# Editing an antibody Fv against MraZ

The target is the transcriptional regulator MraZ from Litoribacter.

Target sequence: MANFLSTFECKLDAKGRLVLPAKFKAALPEVQGGELILNLDKSGCVEIHVANDYQRRIGAKISNLDEFDPKAKALRRVLMARVSEVELDSAGRMLVPKNVLVHAGIDREAVLVGVGRYIEMWSPERFKESQNSLSEEEEAELIAKYLSQ

Starting Fv, with heavy (H:) and light (L:) chains each numbered sequentially: VH: DVQLQESGPSLVKPSQTLSLTCSVTGDSVAFGQWSWIRKFPGNRLEYMGYVFGEELTIYNPSLKSRISITRDTSKNQYYLDLNSVTTEDTATYYCANLFSFYWGQGTLVTVSA VL: DIVLTQSPATLSVTPGNSVSLSCRASQSVNSFLHWYQQKSHESPRLLIKAASDRASGIPSRFSGSGSGTDFTLSINSVETEDFGMYFCQQQGSAPYTFGGGTKLEIK

All structures and outcomes here are computed predictions, not experimental measurements.

## Trial 1: H:Ala30 to Leu and H:Ile58 to Leu

H:Ala30 in CDR-H1 grazes target Ala14, while H:Ile58 in CDR-H2 has no consistent contact. Is the double leucine variant an upgrade or a downgrade?

Result: A predicted downgrade, so both edits are dropped. No reliable binding pose emerges, and neither edit can be singled out.

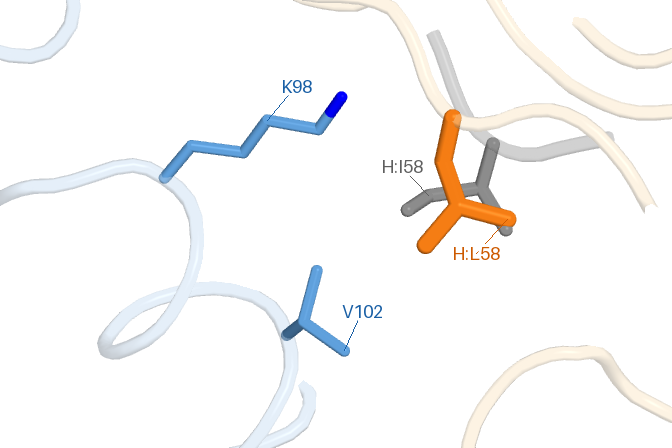
H:Ile58 to Leu near target Lys98 and Val102, with the old side chain gray, the new one orange and target residues blue. Throughout, dashed lines are the polar contacts of just the one model drawn; the text goes by what most predictions agree on, which may be fewer bonds.

## Trial 2: H:Ala30 to Val

The same alanine beside target Ala14 now changes alone, to a branched side chain. Gain, loss or no change?

Result: A predicted loss, and alanine stays. The pose is again uncertain; both replacements are larger than alanine, so space may be limited here.

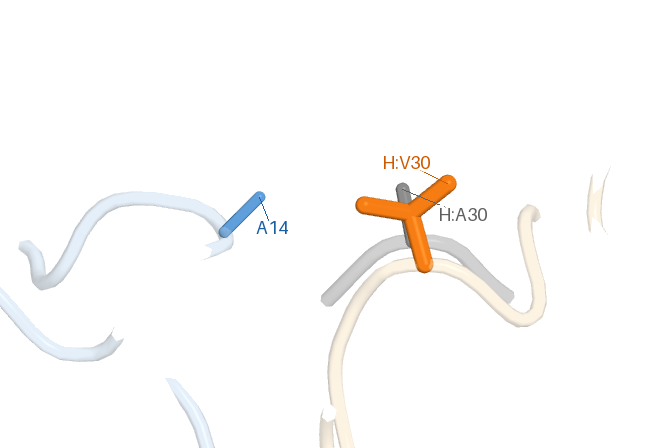
H:Ala30 to Val beside target Ala14.

## Trial 3: H:Ser100 to Arg

H:Ser100 in CDR-H3 has no lasting contact with the target. Does arginine make this binder stickier?

Result: Yes, predicted stickier, and the edit enters the working design. H:Arg100 forms a salt bridge with target Asp107. Reaching that carboxylate probably outweighs repulsion from nearby target Arg108.

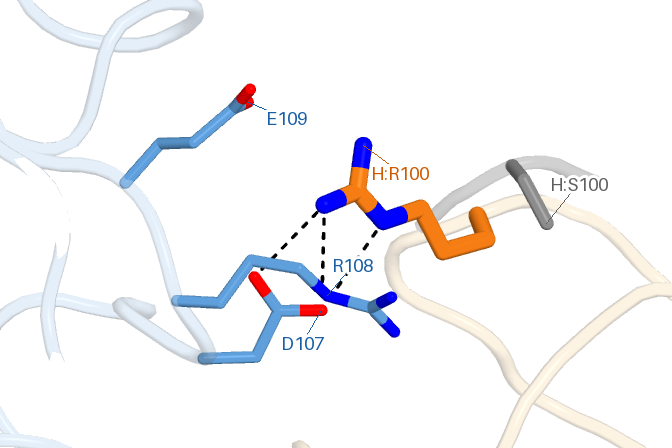
H:Ser100 to Arg with target Asp107, Arg108 and Glu109.

## Trial 4: H:Phe31 to Met and L:Ser31 to Glu

H:Phe31 in CDR-H1 rests against target Asp13, Ala14 and Arg108, and L:Ser31 in CDR-L1 against target Glu129. A quick check: gain, loss or wash?

Result: A large predicted loss, and neither edit is kept. Without a dependable pose, the lost aromatic ring and repulsion between glutamates are only possible causes.

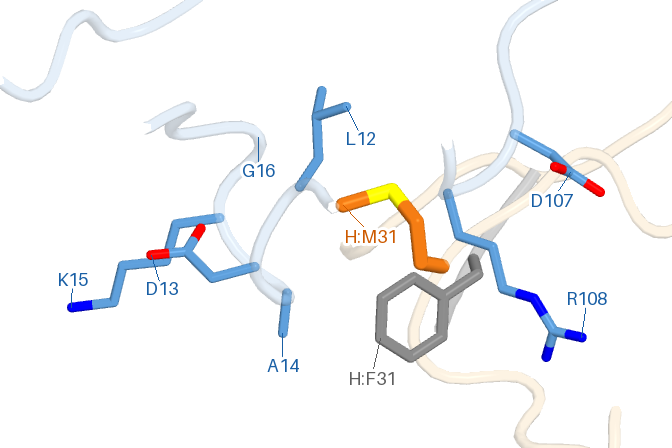
H:Phe31 to Met with target Leu12 through Gly16, Asp107 and Arg108.

## Trial 5: H:Arg100 to Gln and L:Gly92 to Lys

H:Arg100 pairs with target Asp107 near Arg108, and L:Gly92 in CDR-L3 brushes target Arg126. Is this pair an upgrade or a downgrade for binding?

Result: A steep predicted downgrade, so the working design stands. No convincing pose is found. Losing the salt bridge could be costly, as could placing a positive lysine beside target Arg126.

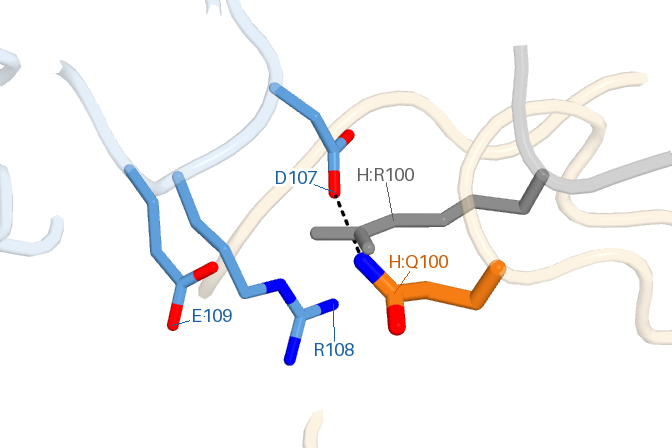
H:Arg100 to Gln with target Asp107, Arg108 and Glu109.

## Trial 6: H:Gln33 to Arg

H:Gln33 in CDR-H1 just reaches target Val102. Does a longer, positive side chain make the Fv stickier?

Result: No, it is predicted to be far less sticky, and the edit is set aside. The pose is unreliable, though arginine may be hard to accommodate among the present neighbours.

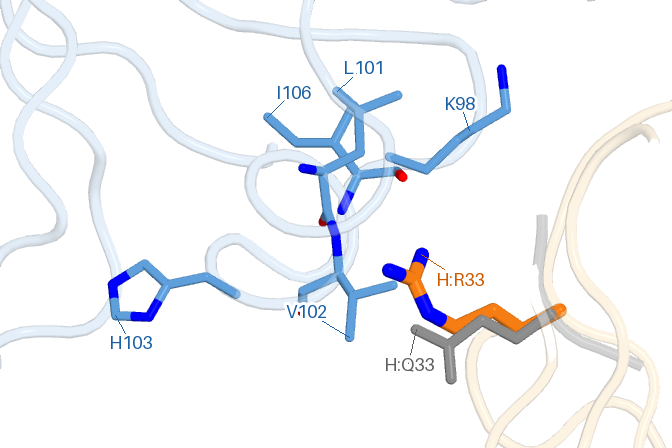
H:Gln33 to Arg, laid onto the earlier design's pose, with target Leu101, Val102 and Ile106.

## Trial 7: H:Gly53 to Ser

H:Gly53 in CDR-H2 lightly touches target Lys98. Gain, loss or no change from adding a small polar side chain?

Result: A large computed loss, so glycine is retained. There is no trustworthy pose to explain it; perhaps the loop, in this setting, relies on glycine's backbone freedom.

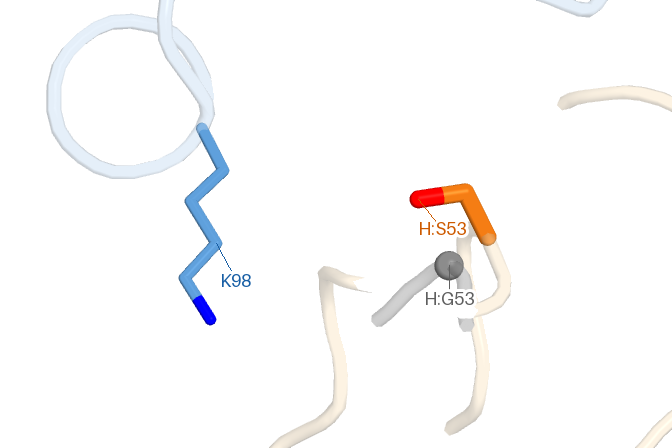
H:Gly53 to Ser near target Lys98.

## Trial 8: L:Asn30 to Arg and L:Gly92 to Trp

L:Asn30 in CDR-L1 hydrogen-bonds to the backbone of target Lys42 and Ser43, while L:Gly92 skims target Arg126. Are two larger residues a gain, a loss or a wash?

Result: A predicted gain, and both are carried forward. L:Arg30 keeps the bond to target Ser43 and lies against Glu129 in a salt bridge, while L:Trp92 rests on target Arg126. Charge pairing and an aromatic face beside arginine may both help.

Elsewhere, H:Phe31 gains packing against target Lys15, Gly16 and Leu101, and L:Asp53 leaves the like-charged target Glu125. H:Tyr50 loses its packing against target Val102, as does L:Phe32 against target Gly44.

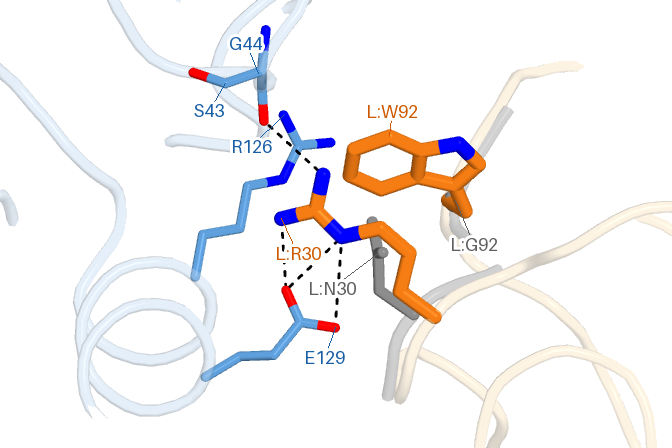
L:Asn30 to Arg and L:Gly92 to Trp, the old binder laid onto the new pose, with target Ser43, Gly44, Arg126 and Glu129.

## Trial 9: H:Phe31 to Ser and H:Gln33 to Arg

H:Phe31 now covers target Lys15, Gly16 and Leu101, and H:Gln33 still grazes target Val102. Does changing both make the binder stickier?

Result: Yes, stickier by prediction, and both join the working design. H:Ser31 sits against target Ala14, and H:Arg33 hydrogen-bonds to the backbone of target Ile106. This arginine fares badly in trial 6, so removing the nearby ring may give it room, although the light chain also differs now.

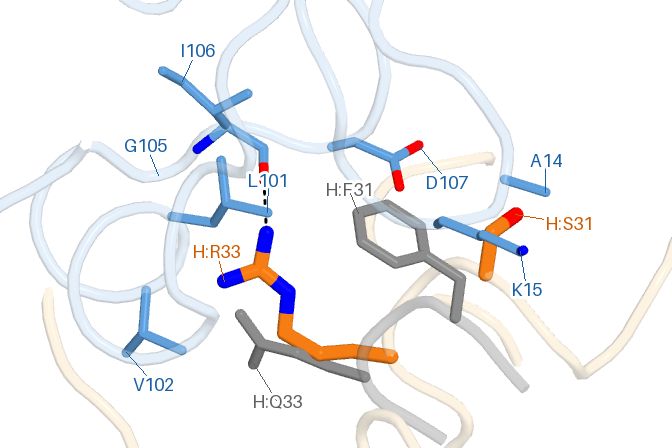
H:Phe31 to Ser and H:Gln33 to Arg with target Ala14, Lys15, Leu101, Val102 and Ile106.

## Trial 10: L:Gln91 to His and L:Ala94 to Trp

Neither CDR-L3 residue holds a contact with the target in the working design. Is adding two rings an upgrade or a downgrade?

Result: A severe predicted downgrade, and both edits are discarded. No settled pose appears, and the contacts do not explain the loss.

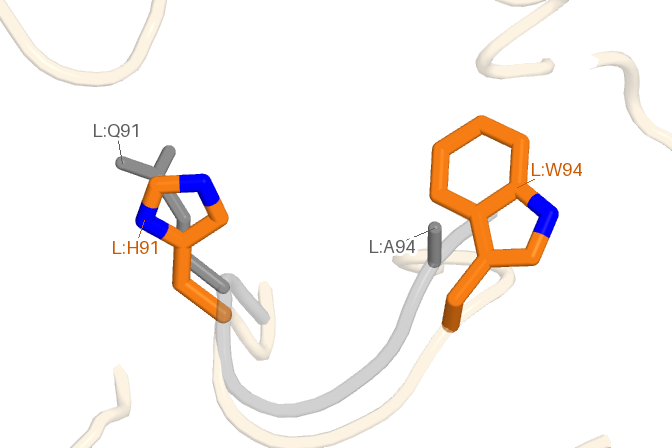
L:Gln91 to His and L:Ala94 to Trp, with no target residue close enough to draw.

## Trial 11: H:Leu56 to Pro

H:Leu56 in CDR-H2 lies against target Lys98. Gain, loss or no change from proline?

Result: A predicted loss, so leucine stays. H:Pro56 scarcely reaches target Lys98. It probably covers less of the lysine's hydrocarbon stem, and may also constrain the loop.

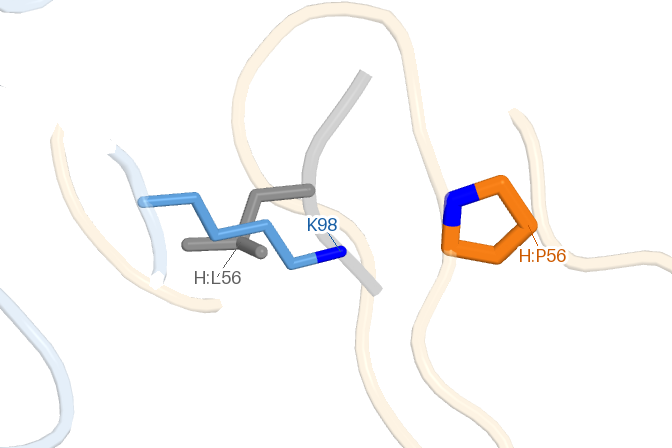
H:Leu56 to Pro beside target Lys98, the old binder laid onto the new pose.

## Trial 12: H:Tyr50 to Asp, H:Gly53 to Ser and L:Gln91 to His

In CDR-H2, H:Tyr50 brushes target Val102 and H:Gly53 brushes target Lys98; L:Gln91 has no regular partner. Do the three edits make the Fv stickier?

Result: Yes, it is modelled as stickier, and all three are kept. H:Asp50 makes no stable contact, H:Ser53 grazes target Ala14, and L:His91 grazes target Arg126.

The pose shifts. H:Arg33 gains packing against target Leu101 and a backbone hydrogen bond to Asp107, H:Phe52 trades target Lys98 and Val102 for Leu12, and H:Ser31 loses its packing against target Ala14. The benefit likely comes from this repositioning, with no single edit creditable. Two of these edits appear in earlier losses, so context seems to matter.

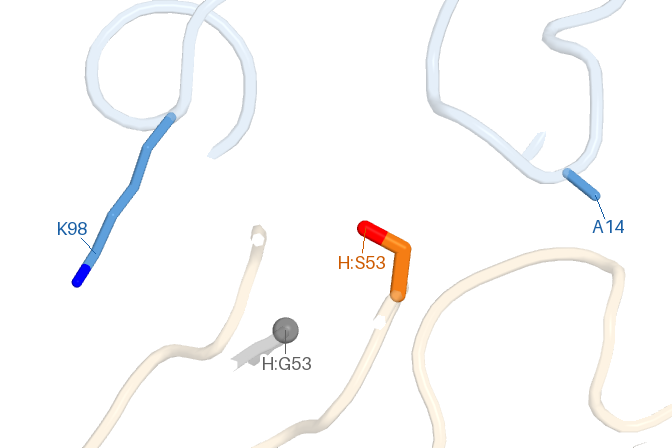
H:Gly53 to Ser with target Ala14 and Lys98.

## Trial 13: H:Ala30 to Pro and H:Phe99 to Val

H:Ala30 lightly meets target Ala14, and H:Phe99 in CDR-H3 presses against target Gly105 and Asp107. Gain, loss or wash?

Result: A heavy predicted loss, leaving the working design unchanged. No credible pose forms. Valine may be too small to replace the ring, or proline may distort CDR-H1.

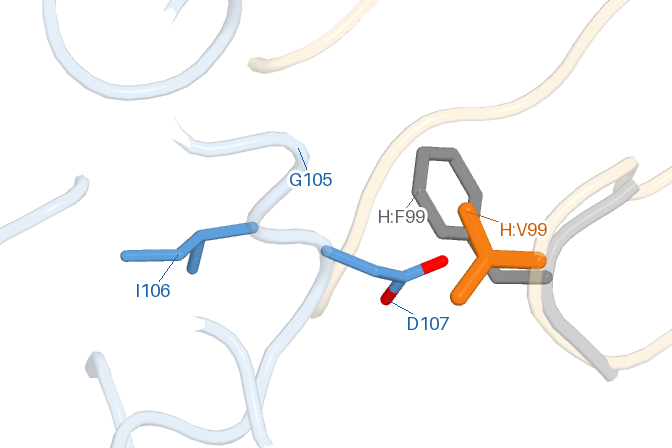
H:Phe99 to Val with target Gly105, Ile106 and Asp107.

## Trial 14: H:Asp27 to Ser and L:Ser31 to Asp

H:Asp27 in CDR-H1 forms a salt bridge with target Arg108, and L:Ser31 now only skims target Glu129. Does the pair bring a gain, a loss or no change?

Result: A computed loss, and neither is adopted. H:Ser27 hardly contacts target Arg108. L:Asp31 sits against the negative target Glu129, which loses its packing with L:Arg30. Removing an attraction and adding a repulsion could each contribute.

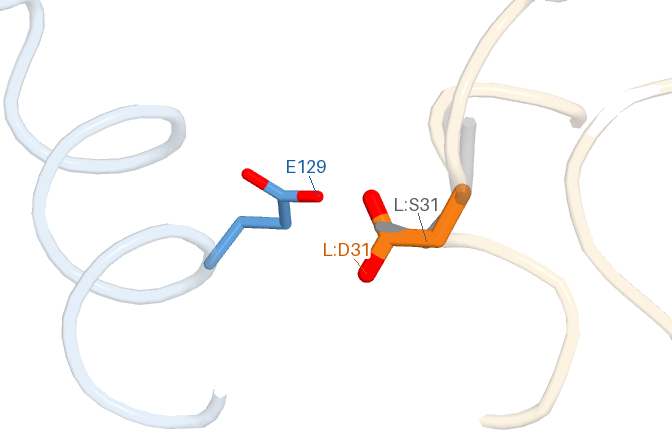
L:Ser31 to Asp beside target Glu129.

## Trial 15: H:Ile58 to Trp and L:Trp92 to Leu

H:Ile58 now rests on target Val102. L:Trp92 lies against target Arg126 and makes a backbone hydrogen bond to it. Do these edits make the binder stickier?

Result: No, it is predicted to be much less sticky, and both are dropped. H:Trp58 still meets target Val102, but L:Leu92 keeps only the hydrogen bond, and H:Arg33 loses its bond to the backbone of target Leu101. Lost aromatic packing or added bulk in CDR-H2 may be responsible.

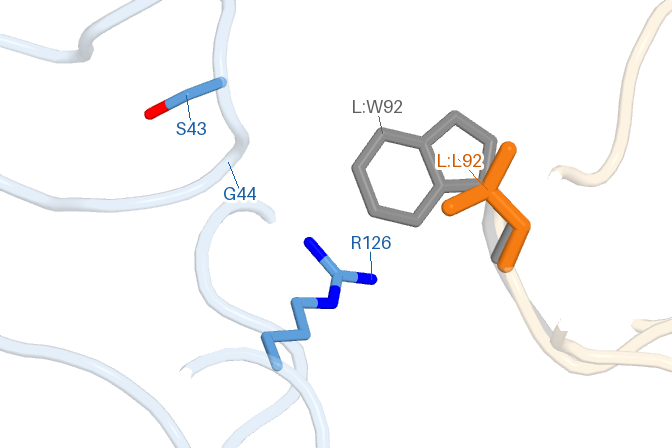
L:Trp92 to Leu with target Ser43, Gly44 and Arg126.

## The final design

The best design comes from trial 12 and is predicted to bind far better than the start. Its new residues are H:Ser31, H:Arg33, H:Asp50, H:Ser53, H:Arg100, L:Arg30, L:His91 and L:Trp92.

Final sequence: VH: DVQLQESGPSLVKPSQTLSLTCSVTGDSVASGRWSWIRKFPGNRLEYMGDVFSEELTIYNPSLKSRISITRDTSKNQYYLDLNSVTTEDTATYYCANLFRFYWGQGTLVTVSA VL: DIVLTQSPATLSVTPGNSVSLSCRASQSVRSFLHWYQQKSHESPRLLIKAASDRASGIPSRFSGSGSGTDFTLSINSVETEDFGMYFCQQHWSAPYTFGGGTKLEIK

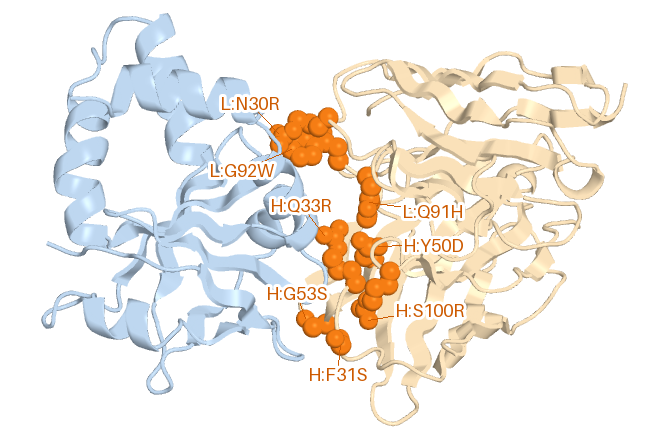
The whole final complex, with the target pale blue, the binder pale orange and side chains that differ from the start as orange spheres.

## What MraZ wants from a binder

The predictions favor complementary charges: H:Asp27 for target Arg108, H:Arg100 for target Asp107, and L:Arg30 for target Glu129. They also favor long hydrogen-bond donors that reach the target's backbone: H:Arg33 at target Leu101 and Ile106, L:Arg30 at target Ser43, and the unedited framework residue H:Arg71 at target Ala14.

For packing, they favor aromatic rings, with H:Phe99 over target Gly105 and Asp107 and L:Trp92 on target Arg126. Two rings never edited also carry the modelled interface: H:Phe52 on target Leu12, Gly16 and Leu101, and L:Phe32 on target Glu125, Arg126 and Glu129. Aliphatic H:Leu56 and H:Ile58 cover target Lys98 and Val102.

The predictions disfavor enlarging H:Ala30 or replacing H:Leu56 with proline. Combined edits also caution, less directly, against acids at L:Ser31 and against shrinking H:Phe99 or L:Trp92. H:Arg33 and H:Ser53 are favored only alongside other changes, so avoid transferring either alone.